Biochemist: What is the target, and where does the antibody sit on it?

Structural biologist: It is HOJ77_03100, a bacterial UPF0102 protein. The site spans a helix, the following loop and a strand. All structures and binding effects here are inferred by computation rather than observed.

Biochemist: Here are the sequences, numbered sequentially along each chain rather than by an antibody scheme.

Target: MAKHNKLGKDGELIAFMVLQRDGYNILQTNWKFQKAEVDIIAQKDGFLIFIEVKTRGSKKFGNPSDSIDKKKISLYKDAVEGYLEQYPSELEVRFDVVNIIIGKDETEIEHIPNAF

Starting Fv: VH: QVQLTESGPGLVAPSQSLSITCTVSGFSIEDKNMHWVRQPPGKGLEWLVVIHQFGIKFYNSALKSRLSISKDNSKSQVFLKMNSLQTDDTAMYYCARGRGDGYWGQGTTLTVSS VL: DIELTQSPATLSVTPGDSVSLSCRASQSVGSFLHWYQQKSHESPRLLIKYATTLDSGIPSRFSGSGSGTDFTLSINSVETEDFGMYFCQQSNDIPLTFGGGTKLEIK

Here is the predicted structure of the unmutated complex.
Amino acid sequence: MAKHNKLGKDGELIAFMVLQRDGYNILQTNWKFQKAEVDIIAQKDGFLIFIEVKTRGSKKFGNPSDSIDKKKISLYKDAVEGYLEQYPSELEVRFDVVNIIIGKDETEIEHIPNAF
Amino acid sequence: QVQLTESGPGLVAPSQSLSITCTVSGFSIEDKNMHWVRQPPGKGLEWLVVIHQFGIKFYNSALKSRLSISKDNSKSQVFLKMNSLQTDDTAMYYCARGRGDGYWGQGTTLTVSS
Amino acid sequence: DIELTQSPATLSVTPGDSVSLSCRASQSVGSFLHWYQQKSHESPRLLIKYATTLDSGIPSRFSGSGSGTDFTLSINSVETEDFGMYFCQQSNDIPLTFGGGTKLEIK
């Protein structure tokens, strides 16, 4: 429990820093709406981007991208509606995944635009 | 290969309603925001409305009471309705794909005259 | 609503001249300012997005600059196909708004 929470928080911090370095304007982190929580909401190149960060400690057990299900997608769409009601915008919406594998000797980062 | 084509009635009497359709090809309207913009003869452009990918809508507040927008994803069509037409609603009406792409239809002319 | 004021209303130039068109916003729009060209009987054509980014296929003689409230479209060495109307448009706030336009015409 605590180890997995720390791993996830470390992954989110890494994703935040990589996105900032890559020129993303970070608008929200850990943004909640009803039952949904969105790890990062950002803006870049005319997109409003809702980002799921997936973190694991080892490649040995598969890739982090294997777990976006229909329920999560539905919650993200609800989050989009909630966000746009509070912050009206013409920006097009995009859903991304950032996969983070925090290994012993190195960290691997994969940003997948339009992942879902 | 992306195409947007507006179609409408051309001539409408005052106090009647406008219904115009934007038919698209080369992309899915589930993936893009769609806008309506009008231009009176010899004048500038006036933004009317956007419908977002998921159906969320924002209207020009000056016209909101008279406008409605909808779409049919399966037909690749976006619909604009405007009620209580007056002669100063005479304009070219364009549909346009969301910001960043620069795709506009050729427009359809509406004339409001008795 | 954000008002965009374009100046001058008309520019008369000879091909080969370099020109600058101004767009001023009534409040800050950040970098959410775009430039369109419109020729007679045609739909608007996107030239510059986000104040400075040239749209795909637009000649490099076009450039944009500015942020906040003051924006400029520059045309280096005007060509005969460049004559027509130029509009700025902001997307920072709903409703989206356009400037009144600058007419670029042959002298």
């Amino acid at each position: 429990m605590a180890k997995h929470n720390k791993l996830g928080k470390d992954g989110e911090l890494i994703a935040f820093m990589v996105l900032q370095r890559d020129g993303y304007n970070i608008l929200q982190t850990n943004w909640k709406f009803q039952k949904a929580e969105v790890d990062i909401i950002a803006q870049k190149d005319g997109f409003l981007i809702f980002i799921e960060v997936k973190t694991r400690g080892s490649k040995k057990f598969g890739n982090p991208s294997d777990s976006i299900d229909k329920k999560k997608i539905s919650l993200y769409k609800d989050a989009v509606e909630g966000y746009l009601e509070q912050y009206p915008s013409e920006l097009e919406v995009r859903f991304d995944v950032v996969n983070i594998i925090i290994g012993k000797d190195e960290t691997e980062i994969e940003h997948i635009p339009n992942a879902f | 290969q992306v195409q947007l084509t507006e179609s409408g009635p051309g001539l409408v009497a005052p106090s009647q309603s406008l219904s115009i359709t934007c038919t698209v090809s080369g992309f899915s309207i589930e993936d893009k925001n769609m806008h309506w913009v009008r231009q009176p003869p010899g004048k500038g452009l006036e933004w009317l409305v956007v419908i977002h990918q998921f159906g969320i809508k924002f209207y020009n507040s000056a016209l909101k009471s008279r406008l409605s927008i909808s779409k049919d994803n399966s037909k690749s069509q976006v619909f604009l309705k405007m009620n209580s037409l007056q002669t100063d609603d005479t304009a070219m009406y364009y549909c346009a794909r969301g910001r960043g792409d620069g795709y506009w239809g050729q427009g359809t002319t509406l004339t409001v005259s008795s | 609503d954000i008002e965009l004021t374009q100046s001058p209303a008309t520019l008369s130039v000879t091909p080969g001249d370099s020109v600058s068109l101004s767009c001023r916003a009534s409040q800050s729009v950040g970098s959410f300012l775009h430039w369109y060209q419109q020729k007679s009987h045609e739909s608007p054509r996107l030239l510059i997005k986000y104040a400075t980014t040239l749209d795909s296929g637009i000649p490099s003689r076009f450039s944009g600059s500015g942020s906040g409230t003051d924006f400029t479209l520059s045309i280096n060495s005007v060509e005969t196909e460049d004559f027509g109307m130029y509009f700025c448009q902001q997307s920072n706030d709903i409703p989206l708004t356009f400037g009144g336009g600058t007419k670029l015409e042959i002298k």

How do they meet?

Structural biologist: The target's helix runs through Lys77 to Gln86, its loop covers Pro88 to Leu91, and its strand includes Glu92, Val93 and Phe95. CDR-H2 lies against the helix and strand, while CDR-H1, CDR-H3 and CDR-L3 gather around the acidic Glu90 and Glu92. This design is our first baseline.

Biochemist: The first trial combines VH Q53L, VH F58M and VL I94Y. What happens?

Structural biologist: It is predicted to bind far worse, with no reliable pose. In the baseline's CDR-H2, Gln53 hydrogen-bonds to the backbone of target Val93, and Phe58 rests on target Leu84 and Pro88. Ile94, in CDR-L3, only grazes the target loop. Leucine's side chain cannot hydrogen-bond, but the swaps cannot be judged separately here.

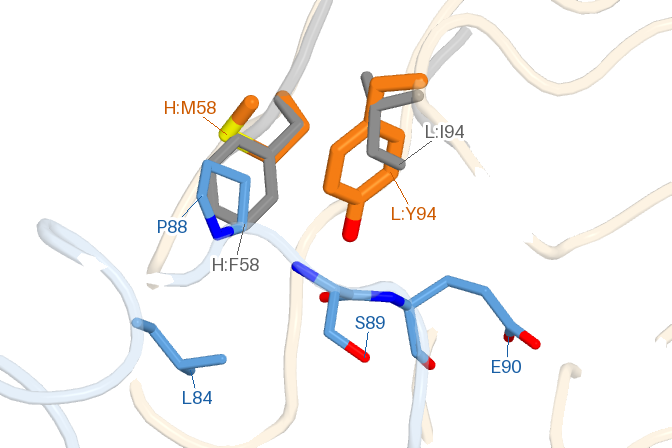
VL I94Y and VH F58M, overlaid on the baseline pose near target Leu84, Pro88, Ser89 and Glu90, with old side chains gray, new ones orange and target residues blue. The close-ups each come from a single predicted structure, whose polar contacts are dashed; some don't hold up in repeat predictions, and the text doesn't count them.

Biochemist: What about VH F58L?

Structural biologist: That is predicted to be neutral, so the baseline stands. Leucine keeps the contact with target Pro88 but loses Leu84, suggesting that a smaller hydrophobic group suffices here.

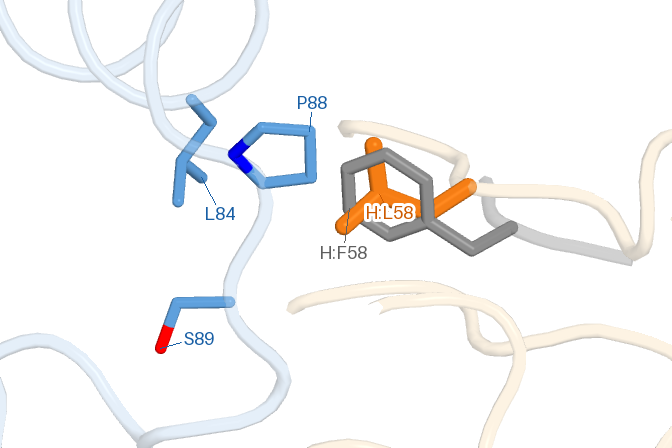
VH F58L beside target Leu84, Pro88 and Ser89.

Biochemist: And VH D31M, in CDR-H1?

Structural biologist: It scores level with the baseline and is not kept. Both side chains merely brush target Glu92, while VH Asn33 loses its packing and backbone hydrogen bond with that residue. Removing a negative charge near a glutamate brings no net gain in this setting.

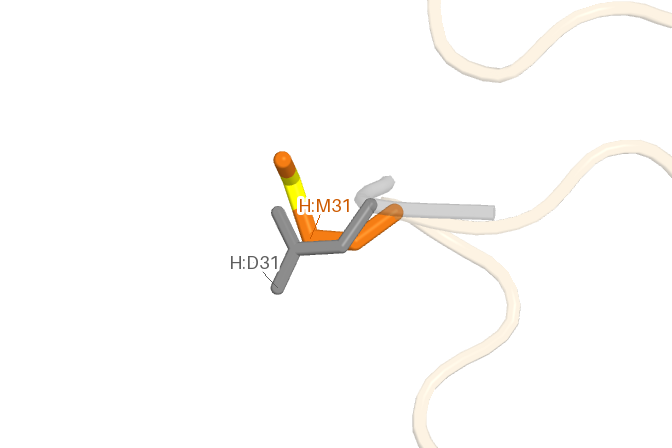
VH D31M, with no target residue near enough to be drawn.

Biochemist: How do VH H35R, VH Q53I and VL S91K fare together?

Structural biologist: They are predicted to be strongly deleterious, leaving the docking uncertain. VH His35 and VL Ser91 border target Glu90, so positive charges might seem suitable, but long side chains may crowd it. Isoleucine also lacks the hydrogen-bonding amide of VH Gln53. Any of these could be responsible.

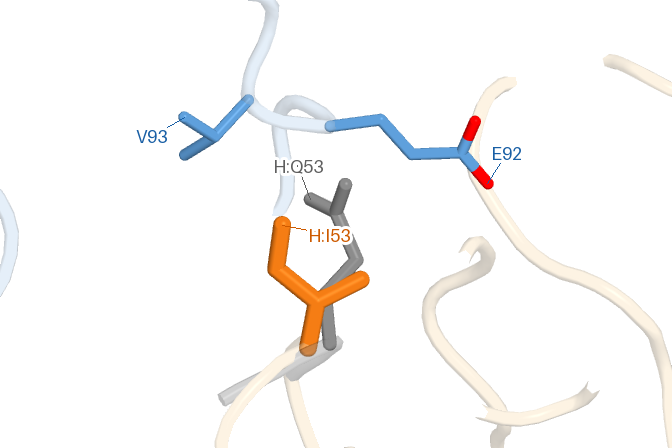
VH Q53I, overlaid on the baseline pose by target Glu92 and Val93.

Biochemist: What does VH F54L do?

Structural biologist: It is predicted to impair binding, so we keep phenylalanine. That CDR-H2 ring lies against target Lys77, Val80, Val93 and Phe95, whereas leucine reaches only Val80. A broad hydrophobic side chain seems necessary to bridge helix and strand.

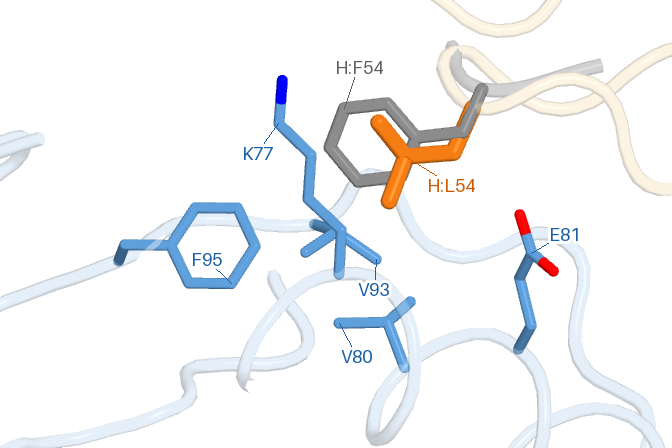
VH F54L among target Lys77, Val80, Glu81, Val93 and Phe95.

Biochemist: Take Q53I, G55D and R99P, all in VH.

Structural biologist: That variant scores far below the baseline and cannot be placed with confidence. It gives up the Gln53 amide and the CDR-H3 side chain, Arg99, that lies against target Glu90. Gly55 has no steady contact, though replacing glycine or introducing proline can distort a loop. The cause stays unresolved.

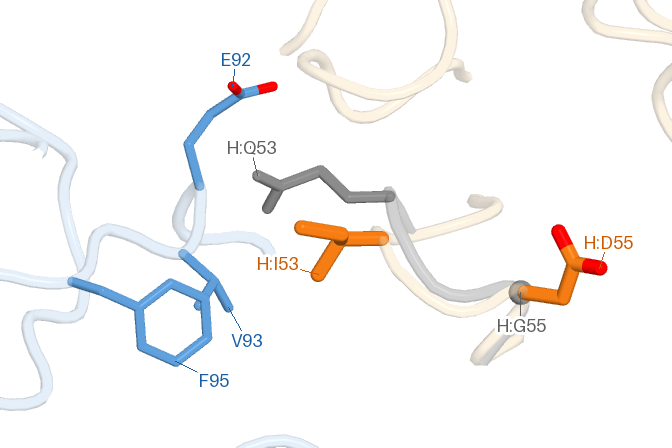
VH Q53I and G55D near target Glu92, Val93 and Phe95.

Biochemist: What comes of VH N33K?

Structural biologist: It is predicted to diminish binding sharply, and no dependable pose emerges. This CDR-H1 asparagine hydrogen-bonds to the backbone of target Glu90 and Leu91 and sits against Glu92. Lysine complements the nearby charges, but is probably too long for a spot so close to the target backbone.

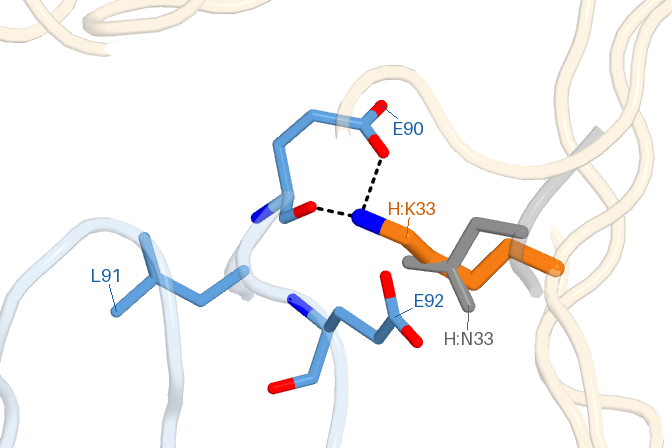
VH N33K beside target Glu90, Leu91 and Glu92.

Biochemist: And VH R99K?

Structural biologist: Predicted binding is essentially unchanged, and arginine stays. Lysine lies against target Glu90 just as arginine does, so either long, positive side chain appears acceptable.

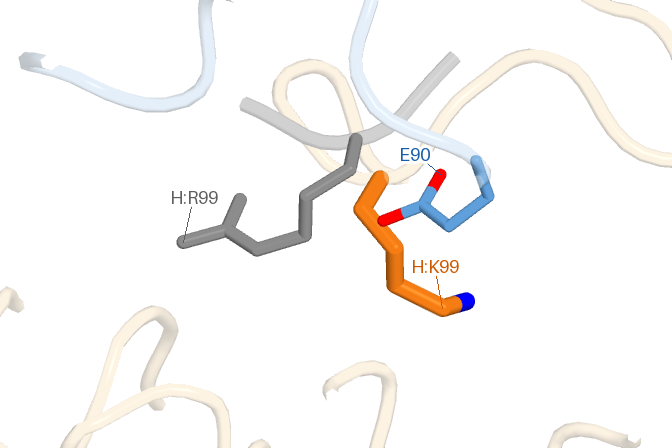
VH R99K next to target Glu90.

Biochemist: How about VH F54R?

Structural biologist: It is predicted to bind much worse, without a trustworthy pose. Arginine puts a charge where the ring covers target Val80, Val93 and Phe95, close to the positive Lys77. Together with the leucine result, this suggests that the position needs both size and nonpolar character.

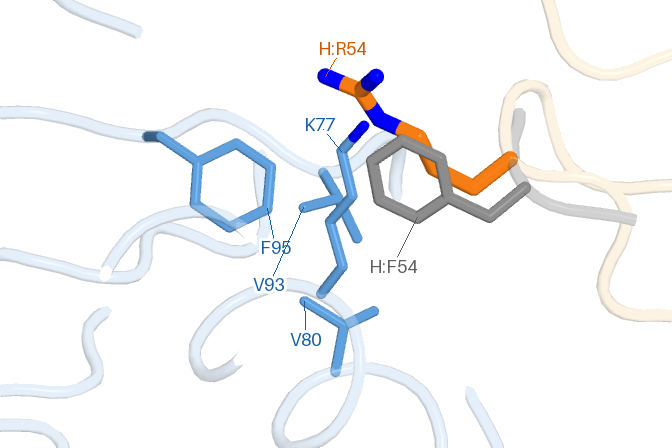
VH F54R among target Lys77, Val80, Val93 and Phe95.

Biochemist: What if VH Q53R comes with VL S91K and VL I94Y?

Structural biologist: The set is predicted to impair binding severely, and its placement is unresolved. Larger side chains replace VH Gln53 at the target strand, VL Ser91 against target Glu90, and VL Ile94 at the loop's edge. Crowding is plausible, but no single swap can be blamed.

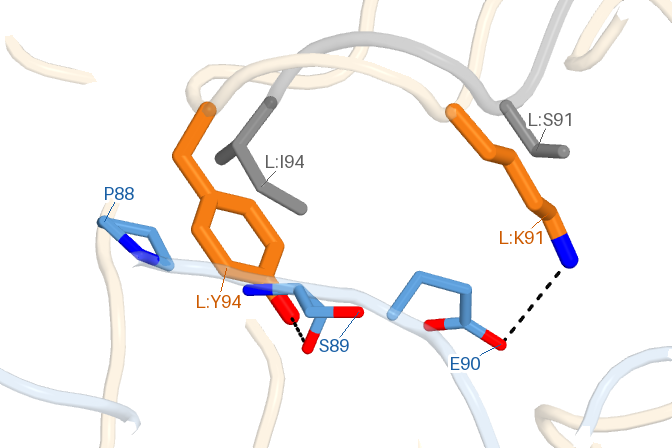
VL I94Y and S91K near target Pro88, Ser89 and Glu90.

Biochemist: What is the result for VH N33V?

Structural biologist: It is predicted to improve binding and becomes the baseline. Valine gives up the asparagine's hydrogen bonds but still packs against target Glu92. Meanwhile, VH His35 settles against target Glu90, and VH His52 gains a hydrogen bond to the backbone of target Leu91. Given the lysine result, compactness may matter more here than polarity.

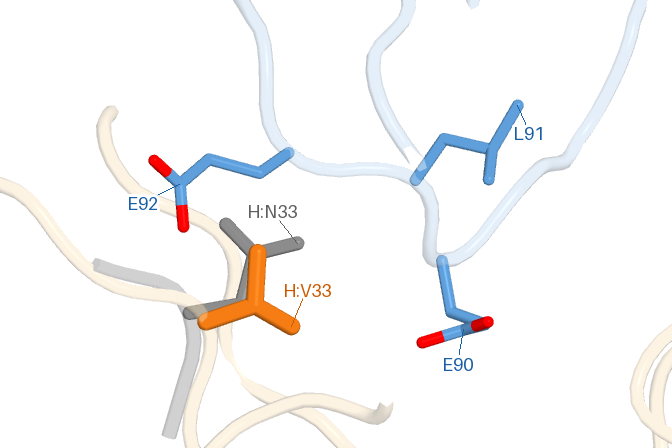
VH N33V beside target Glu90, Leu91 and Glu92.

Biochemist: From there, what do VH K32R, VL Y50L and VL S91V do?

Structural biologist: They score far below the new baseline, with no convincing pose. They alter the salt bridge from VH Lys32 to target Glu92, the contact of CDR-L2's Tyr50 with target Gly46, and that of VL Ser91 with target Glu90. Their separate effects are unknown.

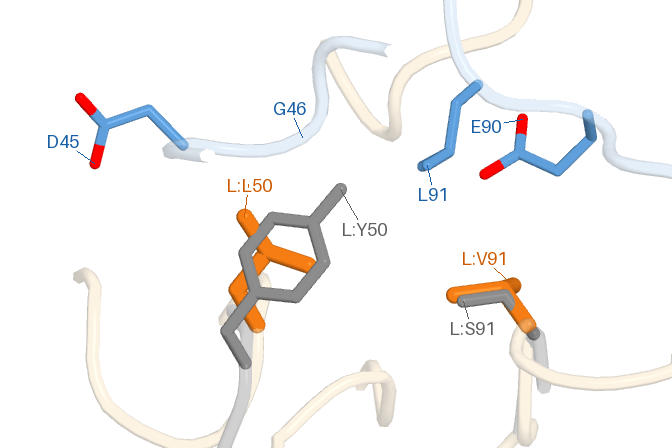
VL Y50L and S91V near target Asp45, Gly46, Glu90 and Leu91.

Biochemist: And VL I94Y by itself?

Structural biologist: That is predicted to boost binding and is carried forward. Isoleucine at this stage contacts target Pro88, while tyrosine also reaches Glu85, plausibly because its long ring spans loop and helix. The pose shifts: VH Val33 moves from target Glu92 to Glu90, VH His52 lets go of Glu90 and Leu91, and VH Asp31 ends up against the like-charged Glu92. So a swap can help even after appearing in poorly scoring combinations.

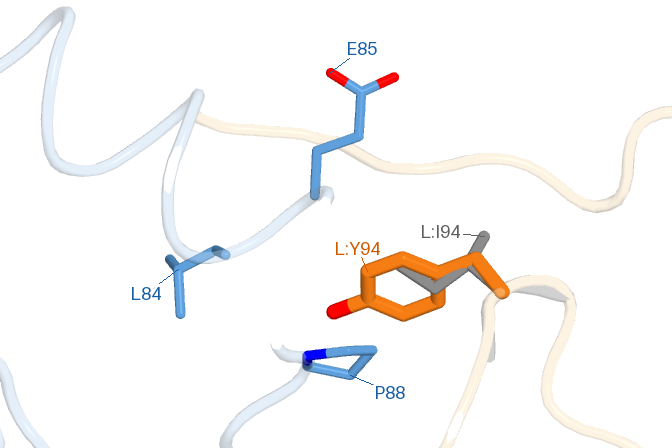
VL I94Y near target Leu84, Glu85 and Pro88, with the previous binder overlaid on the new pose.

Biochemist: What about VH G100F, in CDR-H3?

Structural biologist: It is predicted to be highly deleterious and is dropped. Glycine's backbone hydrogen-bonds to target Glu90. Phenylalanine packs against that residue instead, and VH Gln53 loses its packing on target Glu92. The bulky ring probably disturbs the close fit.

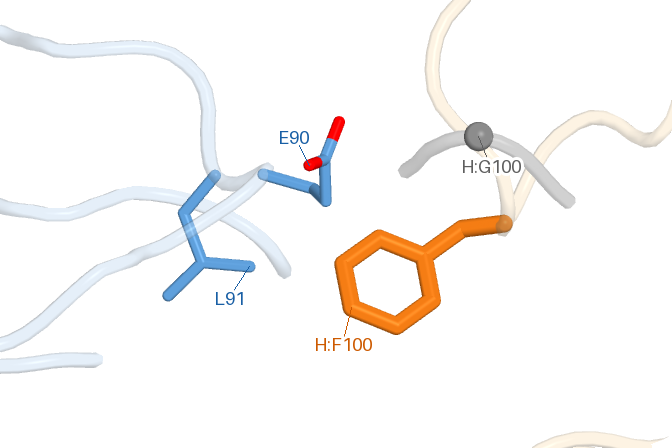
VH G100F near target Glu90 and Leu91, with the previous binder overlaid on the new pose.

Biochemist: How does VL Y94N fare?

Structural biologist: It scores far below the baseline, and the pose becomes uncertain. Small, polar asparagine presumably cannot replace the ring's packing on target Glu85 and Pro88. With isoleucine falling between the two, packing surface seems to matter here.

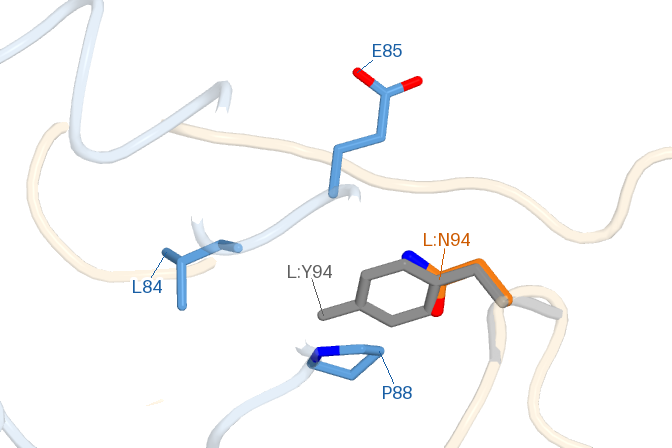
VL Y94N, overlaid on the baseline pose near target Leu84, Glu85 and Pro88.

Biochemist: What do VH D31F, VL G30S and VL D93Q do together?

Structural biologist: They are predicted to be beneficial, and all are kept. VH Phe31 packs on target Glu92 without aspartate's charge repulsion. VL position 30, in CDR-L1, still has no steady contact, and position 93 still only skims target Pro88. VH Arg99 gains a salt bridge to target Glu90, while the VH Lys32 salt bridge and VH Gly100 hydrogen bond disappear. Relieving repulsion is a plausible explanation, but no swap is isolated, and D31M was neutral on the starting design.

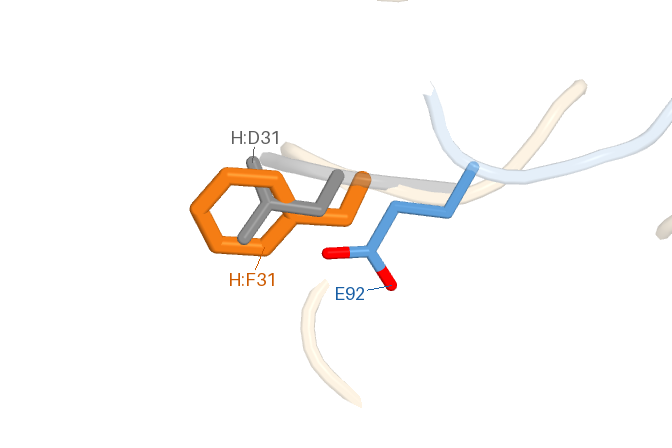
VH D31F against target Glu92.

Biochemist: Which design is best overall?

Structural biologist: That last one, carrying VH D31F and N33V with VL G30S, D93Q and I94Y. It is predicted to bind far better than the start, with a confidently modelled interface.

Final Fv: VH: QVQLTESGPGLVAPSQSLSITCTVSGFSIEFKVMHWVRQPPGKGLEWLVVIHQFGIKFYNSALKSRLSISKDNSKSQVFLKMNSLQTDDTAMYYCARGRGDGYWGQGTTLTVSS VL: DIELTQSPATLSVTPGDSVSLSCRASQSVSSFLHWYQQKSHESPRLLIKYATTLDSGIPSRFSGSGSGTDFTLSINSVETEDFGMYFCQQSNQYPLTFGGGTKLEIK

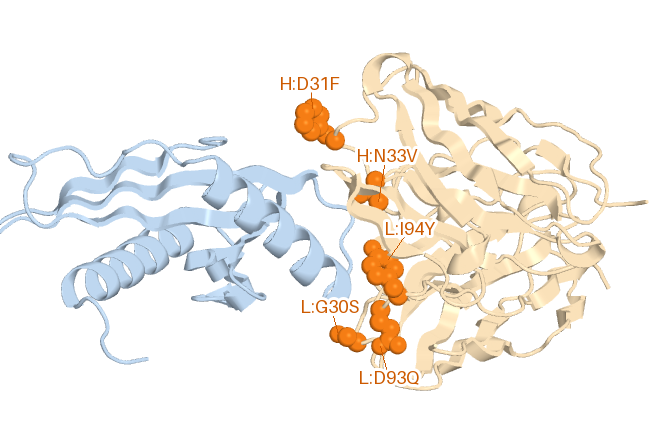
The final complex, with the target pale blue, the binder pale orange and side chains that differ from the start as orange spheres.

Biochemist: So what does this target want from a binder?

Structural biologist: The predictions favor aromatic rings at VH 54, over the hydrophobic patch at target Val93 and Phe95, and at VL 94, against target Glu85 and Pro88. VH Ile56 and Phe58 cover the helix, with leucine tolerated at 58 in the starting design.

Around target Glu90, they favor a compact valine at VH 33, glycine at VH 100 and a long, positive side chain at VH 99, with VH His35 supplying a hydrogen bond. An uncharged residue at VH 31 may suit target Glu92. VH Gln53, bonded to the target strand, and the small VL Ser91 are safest retained, although neither is changed alone.

They disfavor shrinking the rings at VH 54 and VL 94, charge at VH 54, and bulk at VH 33 or 100. Even on this acidic surface, added positive charge appears to be no substitute for fit.